# Fitting a nanobody to the helices of MerD

A lone phenylalanine was the only aromatic residue in the site. It belonged to a mostly helical patch rich in alanine and leucine, which also held a pair of arginines. The target was the merR-type helix-turn-helix domain of MerD, a transcriptional regulator from Pseudomonas aeruginosa.

Here was the target sequence: AYPVSRLALDAGVSVHIVRDYLLRGLLRPVACTPGGYGLFDDAALQRLCFVRAAFEAGIGLDALARLCRA

And here was the starting binder, a nanobody of 123 residues: EVQLVESGGGLVKPGGSLRLSCAASGFTDNTLLEAWFRQAPGKEREFVSAISDEDPISYADSVKGRFTISRDNAKNSLYLQMNSLRAEDTAVYYCARLAAPRTGGALGVVFYWGQGTLVTVSS

Predicted starting complex, target first:
Amino acid sequence: AYPVSRLALDAGVSVHIVRDYLLRGLLRPVACTPGGYGLFDDAALQRLCFVRAAFEAGIGLDALARLCRA
Amino acid sequence: EVQLVESGGGLVKPGGSLRLSCAASGFTDNTLLEAWFRQAPGKEREFVSAISDEDPISYADSVKGRFTISRDNAKNSLYLQMNSLRAEDTAVYYCARLAAPRTGGALGVVFYWGQGTLVTVSS
């Protein structure tokens, strides 16, 4: 498990994009630190790549939130 | 070899109906999403409808209430029932599938596209 900065780096996106997706319910952390920071795993990375690919193909973020059980 | 093959397109009058089919073959990856897109002449490809691996469904606002997406996992097929067709629905309709590699490469998430089937709605 790794922090949001590592998730964003591995996916090649800004932390702002990842935070927006978290607010929209498109991503969820796998755990939180005792300090309340989110931790992520490779399943979260796959979800982020899925959402990016779908968005780039023309699926809007509202439509994606419905598809991801937001 | 991965293939998506659309069928069911044709010429129909306004108010009519068509059912599109998409047969998938050769997929060994994990499917994350199955979708229909369309592209009218001179326009950008647009989203029509999708169904995710967990069965949530989404529609573009322009087709809600008129189009129904469904799938048959036993036949590895995706369908689009199109009712109350309008002239603005005229387009080439593409079946698409978003898949992830079985080998755990999260960055290998890829869309696959069919060749398209033409739907013409005209008087």
């Amino acid at each position: 498990a790794y922090p949001v900065s590592r998730l964003a780096l591995d996916a090649g996106v800004s932390v702002h994009i990842v935070r927006d997706y978290l607010l929209r319910g498109l991503l969820r952390p796998v755990a939180c630190t005792p300090g309340g920071y989110g931790l992520f795993d490779d399943a979260a990375l796959q979800r982020l790549c899925f959402v990016r690919a779908a968005f780039e193909a023309g699926i809007g973020l509202d439509a994606l939130a419905r598809l991801c059980r937001a | 070899e991965v293939q998506l093959v659309e069928s069911g397109g044709g010429l129909v009058k306004p108010g009519g109906s068509l059912r599109l089919s998409c047969a998938a073959s050769g997929f060994t990856d994990n499917t994350l999403l199955e979708a229909w897109f369309r592209q009218a002449p001179g326009k950008e490809r647009e989203f029509v409808s999708a169904i995710s691996d967990e069965d949530p469904i989404s529609y573009a606002d322009s087709v809600k209430g008129r189009f129904t997406i469904s799938r048959d996992n036993a036949k590895n097929s995706l369908y689009l029932q199109m009712n109350s067709l309008r002239a603005e629905d005229t387009a080439v309709y593409y079946c698409a599938r978003l898949a992830a590699p079985r080998t755990g490469g999260a960055l290998g998430v890829v869309f696959y596209w069919g060749q398209g089937t033409l739907v013409t709605v005209s008087s």

Every structure and outcome that follows was predicted by a model, and none was tested in the laboratory. Numbering ran sequentially along each chain, with no antibody scheme applied.

At the start, binder L32, L33 and L98 gathered around that phenylalanine, target F50. The binder's CDR2 loop lay against target L67, while CDR3 followed the target helix from L45 to A57. Binder framework residues F37 and F47 covered target I59.

## 1. F111W

Looking at F111W, the predicted binding verdict was favorable. In CDR3, phenylalanine had rested on target A53, A54 and A57. Tryptophan kept those contacts, reached target I59 and formed a hydrogen bond to the backbone of target A53. Alanines leave a helix surface open, which plausibly suited a broad ring carrying its own donor. Elsewhere, binder L107 replaced A106 against target L45, and binder S58 lost its hydrogen bond to target R66. This mutant became the best design so far.

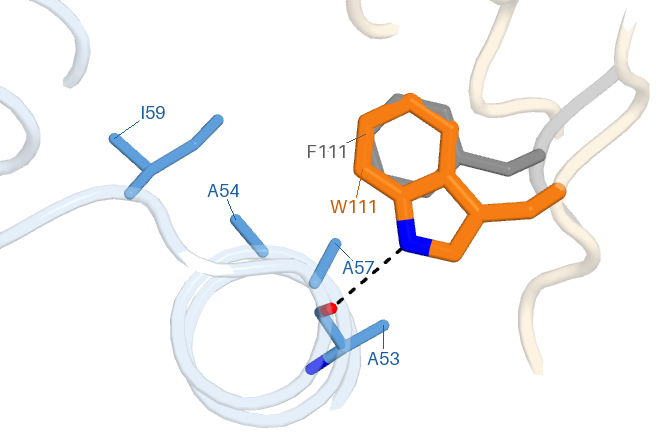
Binder F111W beside target A53, A54, A57 and I59, with the old side chain in gray, the new one in orange and target residues in blue. Throughout, dashed lines are the polar contacts of just the one model drawn; only those that persist from model to model count as bonds in the text.

## 2. S58A

S58A likely favored complex formation in the model, and it was carried forward. At this CDR2 position, serine and alanine both sat against target A63 and L67, so the contacts alone did not explain the gain. One reading was that a hydroxyl no longer bonded to target R66 was costly to bury against nonpolar neighbors.

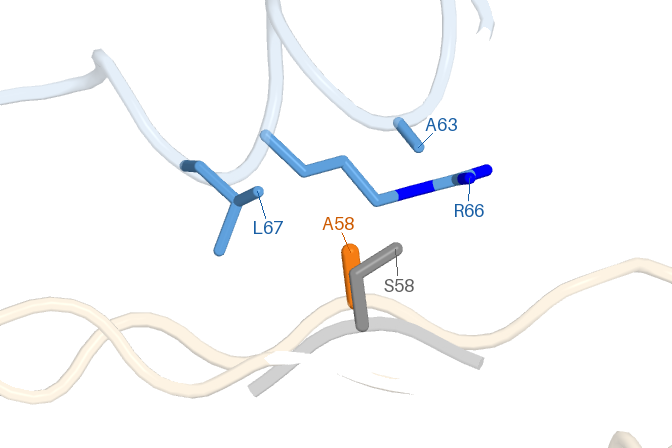
Binder S58A with target A63, R66 and L67.

## 3. A100L

Relative to the best design so far, A100L was predicted to be neutral for binding. Alanine in CDR3 had only grazed target Q46. Leucine made fuller contact, but binder L107 came away from target L45. A greasy side chain probably had little to gain from a polar glutamine, and alanine stayed.

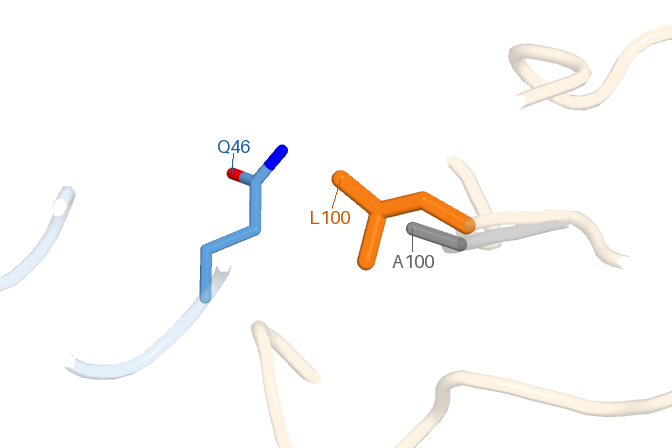
Binder A100L beside target Q46.

## 4. W111M

For W111M, the computed verdict was probably unfavorable, and tryptophan was retained. Methionine gave up the hydrogen bond to target A53 and the packing across the alanine patch and target I59, leaving just a brush with target A57. Binder L98 also lost target A53, although binder S52 gained a bond to the backbone of target L67. A slim, flexible chain seemed a poor substitute for a flat ring.

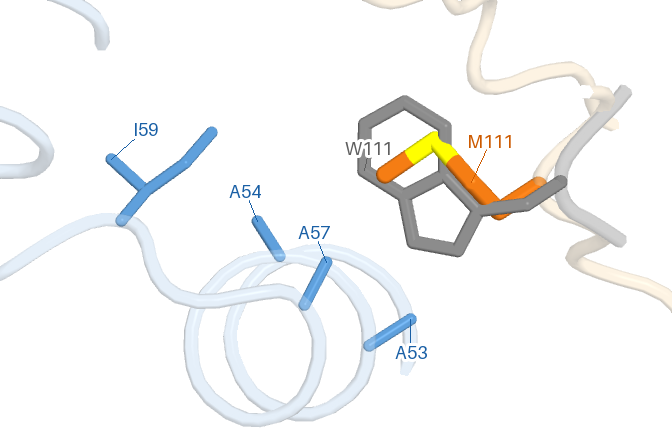
Binder W111M with target A53, A54, A57 and I59.

## 5. S52T, P56I and L107P

Together, S52T, P56I and L107P were predicted to favor complex formation slightly. In CDR2, threonine settled against target L67, which serine had hardly reached, and isoleucine kept proline's contact with that leucine. In CDR3, the new proline rested on target L45, as leucine had. Threonine's extra methyl group offered a possible explanation, but no edit could be credited alone. All three entered the best design so far.

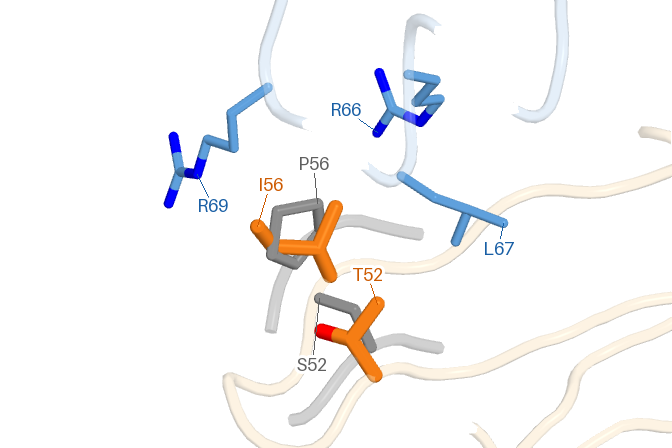
Binder P56I and S52T near target R66, L67 and R69.

## 6. I56D

In the model, I56D was likely neutral for binding the target. Aspartate kept the CDR2 contact with target L67 and added a salt bridge to target R69. Meanwhile, binder I57 lost its backbone hydrogen bond to target R66, and binder K64 came close to that like-charged arginine. These changes may have cancelled out, and the edit was left behind.

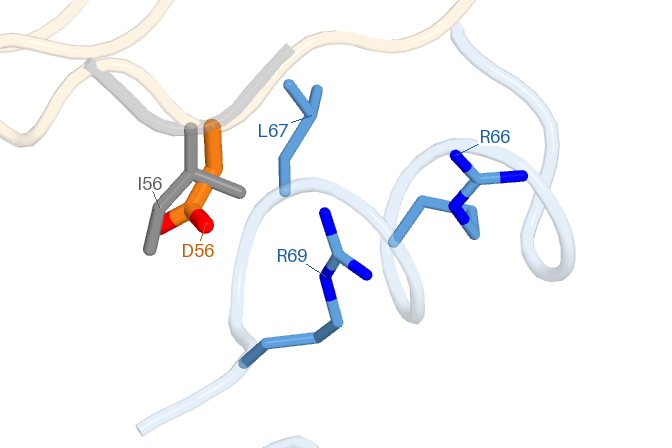
Binder I56D with target R66, L67 and R69.

## 7. P107V

Looking at P107V, the predicted verdict was neutral, so proline remained. Valine held on to target L45 and also reached target Q46, to which binder G108 formed a backbone hydrogen bond. Further along CDR3, however, V109 lifted off target C49 and F50. The loop appeared to have traded one set of contacts for another.

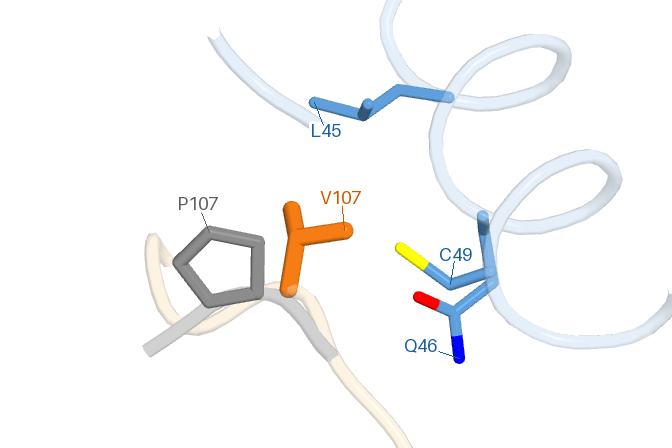
Binder P107V beside target L45, Q46 and C49.

## 8. G108T, V109F and W111F

The combination of G108T, V109F and W111F was predicted to disfavor complex formation and was dropped. In CDR3, glycine had skimmed target Q46 and C49, whereas threonine found no lasting partner. Binder F109 lay on target Q46 and C49, giving up valine's contact with target F50. Binder F111 covered the alanine patch but could not bond to the backbone of target A53. Any of these changes could have contributed.

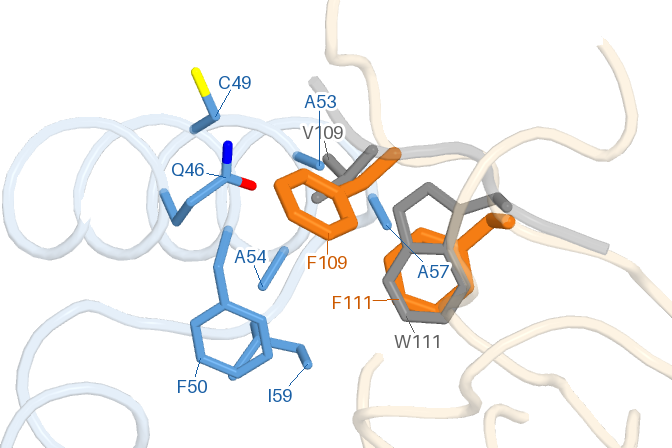
Binder W111F and V109F with target Q46, C49, F50, A53, A54 and A57.

## 9. V109A

Against the best design so far, V109A was computed to be neutral for binding. The shorter side chain scarcely reached target C49 and F50, where valine had packed. Binder G108 gained a backbone bond to target Q46 and binder W111 reached target I59, while binder I56 left target L67. Valine's packing thus seemed replaceable, though the edit was not kept.

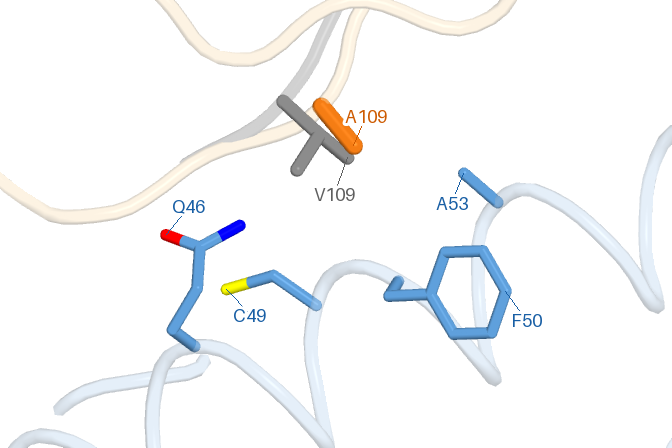
Binder V109A near target Q46, C49, F50 and A53.

## 10. T52S, A58S and W111F

With T52S, A58S and W111F, the predicted binding verdict was unfavorable. Each edit restored a starting residue. Binder S52 loosened on target L67, binder S58 lost target A63, and binder F111 lacked the hydrogen bond to target A53. The backbone bond from binder I57 to target R66 went too. Both CDR2 and CDR3 may have paid a price, and the mutant was set aside.

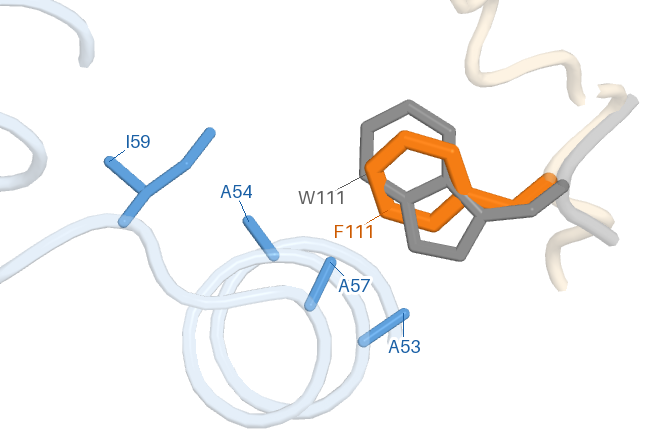
The binder's W111F edit with target A53, A54, A57 and I59.

## 11. A100L

Tried on the updated design, A100L likely left complex formation unaffected in the model. This time leucine, like alanine, made only glancing contact with target Q46. Binder G108 gained a backbone bond to that glutamine, while binder V109 lost target C49 and F50. Extra bulk here again seemed to find little to hold, and alanine stayed.

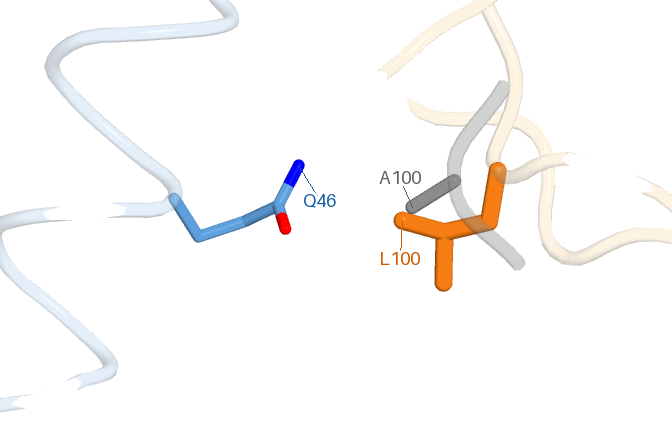
Binder A100L next to target Q46.

## 12. W111Y

Relative to the best design so far, W111Y was predicted to be detrimental to binding and was discarded. Yet tyrosine kept both the hydrogen bond to target A53 and the packing on target A53 and A57. The losses lay elsewhere: binder L33 shifted from target L67 to I59, and binder I57 lost its bond to target R66. So a donor alone was apparently insufficient. Tryptophan's shape may have let it make the bond without disturbing the rest of the interface.

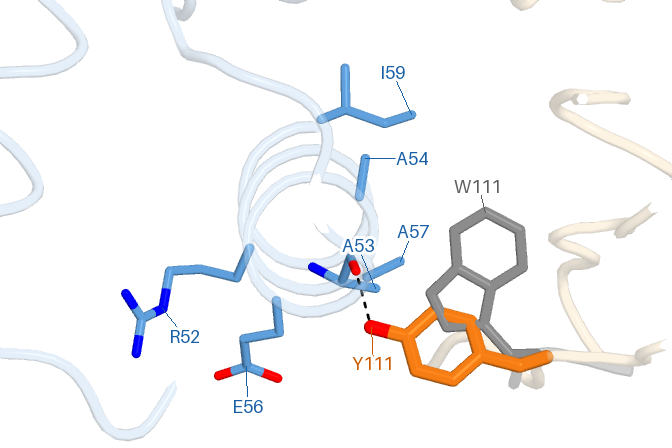
Binder W111Y with target R52, A53, A54, E56, A57 and I59.

## 13. I57Y, A58F and A100Y

Looking at I57Y, A58F and A100Y, the computed verdict was strongly unfavorable. Binder Y57 had no stable contact, and the backbone bond to target R66 was gone. Binder F58 still met target A63 and L67, and binder Y100 leaned on target Q46. But binder L33, F37 and F47 lost target L67, I59 and A63, respectively. The added rings perhaps wedged the surfaces apart, though their effects could not be separated. None was kept.

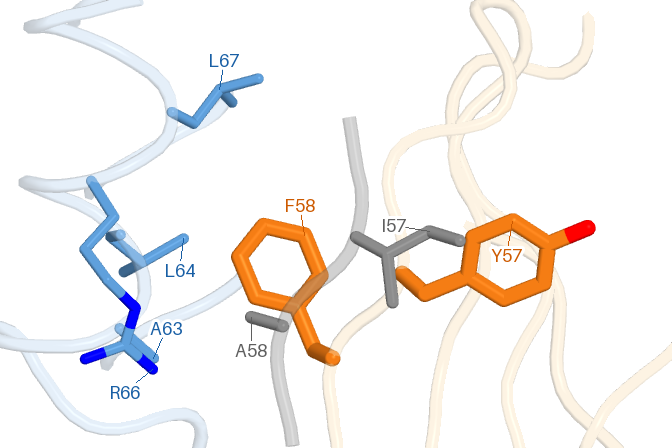
Binder A58F and I57Y beside target A63, L64, R66 and L67.

## 14. I57E

I57E was predicted to leave complex formation essentially unaffected. Glutamate lost the CDR2 backbone bond to target R66 and only brushed target R66 and L67, forming no salt bridge. Binder I56 shifted from target L67 to R66, and binder W111 reached target I59. That backbone bond therefore looked dispensable, at least here. Isoleucine remained.

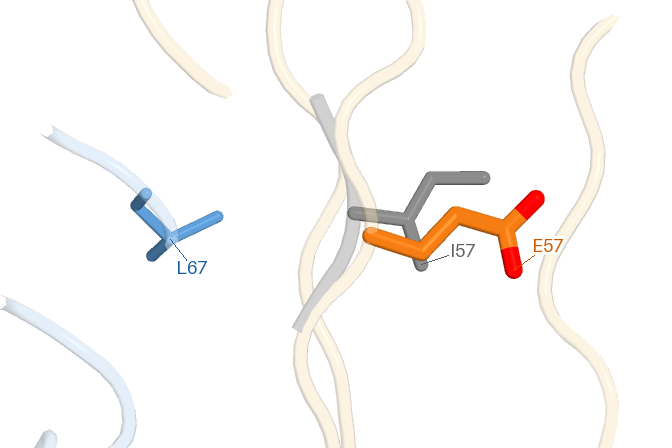
Binder I57E near target L67.

## 15. I56D, I57E and L98I

As a set, I56D, I57E and L98I were likely neutral for modelled binding and were not adopted. Binder D56 stayed on target L67 and paired with target R69, while binder E57 preserved the backbone bond to target R66. In CDR3, I98 kept target F50 and exchanged target A53 for A54. Binder L33 lost target L67. Once more a salt bridge came without a net gain, perhaps because charges must shed water to pair.

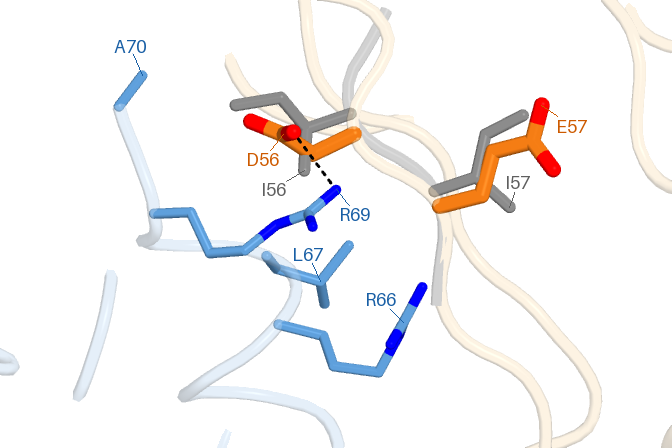
Binder I56D and I57E with target R66, L67, R69 and A70.

## 16. W111F

For W111F alone, the predicted verdict was slightly unfavorable. Phenylalanine kept target A53 and A57 and added target A54, but lost the backbone hydrogen bond. New framework contacts, from binder F37 to target G58 and from binder R45 to the backbone of target A57, apparently fell short of compensating. This agreed with the first mutant, and tryptophan stayed.

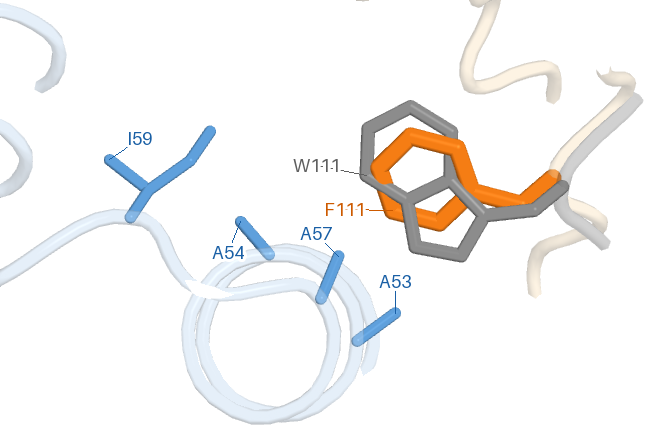
Binder W111F against target A53, A54, A57 and I59.

## 17. T52S, V109A and W111F

T52S, V109A and W111F together likely disfavored complex formation in the model. Binder S52 hardly reached target L67, binder A109 kept target C49 but lost F50, and binder F111 made no hydrogen bond to target A53. In CDR2, A50 and I57 also lost their holds on target L67 and R66, respectively. Trimming several side chains may have added up small costs, and the mutant was dropped.

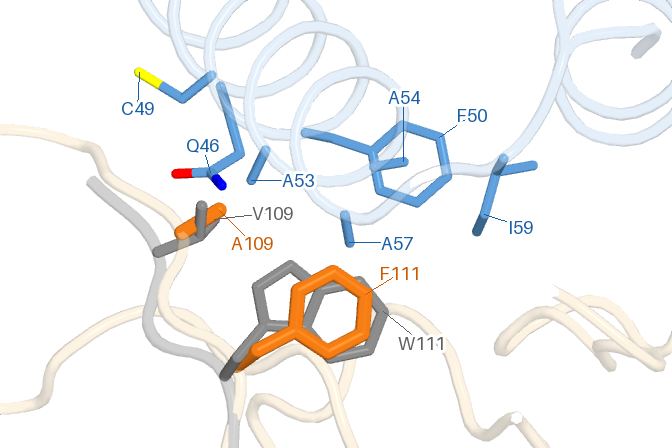
Binder W111F and V109A with target Q46, C49, F50, A53, A54 and A57.

## 18. L32I, I57W and A58E

Compared with the best design so far, L32I, I57W and A58E were predicted to be neutral for binding. In CDR1, isoleucine took over leucine's contact with target F50. Binder W57 lost the backbone bond to target R66, but binder E58 formed a salt bridge with that arginine while staying on target A63 and L67. Binder L33 and A50 lost target L67, and binder F47 lost target A63. The charge pair may have offset the poorer packing. These edits were not carried forward.

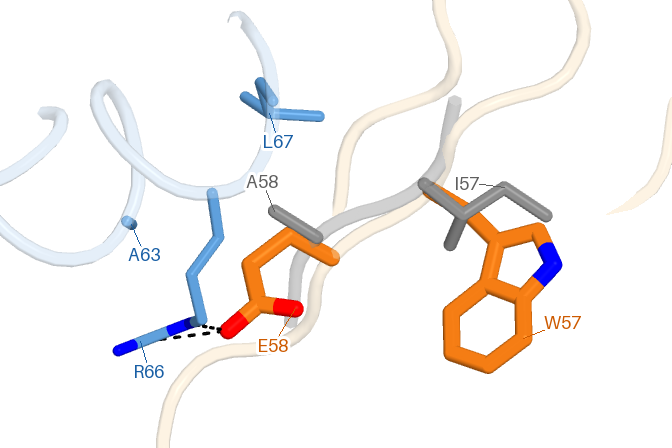
Binder A58E and I57W beside target A63, R66 and L67.

## 19. T52F

Looking at T52F, the predicted binding verdict was unfavorable. The ring kept threonine's contact with target L67 and extended to target F50. However, binder L33 and A50 both lost target L67, and binder I57 lost its bond to target R66. The large side chain seemed to crowd out its own neighbors, and threonine was retained.

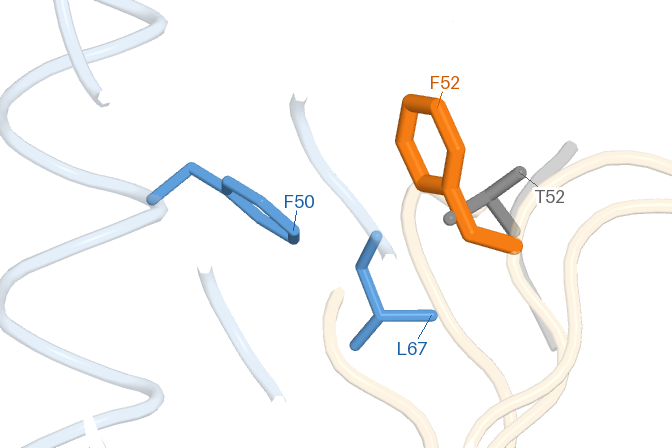
Binder T52F with target F50 and L67.

## The final design and what MerD wanted

The best design overall was the fifth mutant, carrying S52T, P56I, S58A, L107P and F111W. It was predicted to be a far better binder than the start, with moderate confidence in the modelled interface.

Here was its sequence: EVQLVESGGGLVKPGGSLRLSCAASGFTDNTLLEAWFRQAPGKEREFVSAITDEDIIAYADSVKGRFTISRDNAKNSLYLQMNSLRAEDTAVYYCARLAAPRTGGAPGVVWYWGQGTLVTVSS

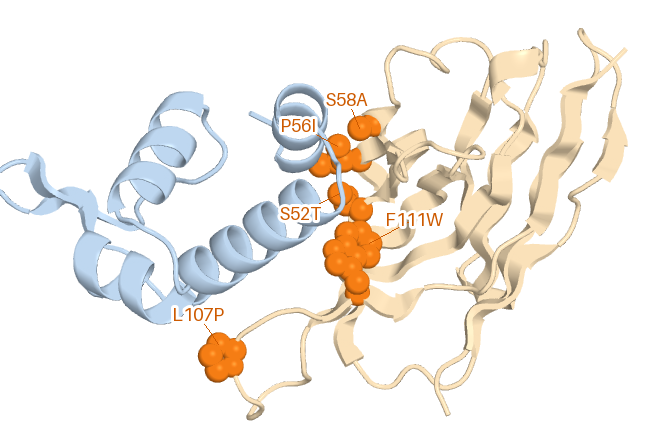
The whole final complex, with the target in pale blue, the binder in pale orange and side chains that differ from the start as orange spheres.

So what did the predictions favor? The clearest preference was for tryptophan at binder position 111, lying over target A53 and A57 and bonding to the backbone of A53. Phenylalanine did slightly worse, tyrosine worse and methionine probably worse.

Around target A63 and L67, they favored compact binder residues: alanine over serine at 58, and threonine over phenylalanine at 52, beside A50 and I56. Aliphatic side chains at binder positions 32, 33 and 98 enclosed target F50. The framework aromatics F37 and F47 covered target I59, though neither was ever edited.

Binder positions 56, 57, 100, 107 and 109 tolerated the single edits tried without improving, and mutants with salt bridges to target R66 or R69 only broke even. The changes to avoid were a bulky ring at binder position 52 and aromatics added together at 57, 58 and 100. Overall, the predictions favored a close, mostly nonpolar fit, with a tryptophan on the target's alanine patch and modest side chains sharing target L67.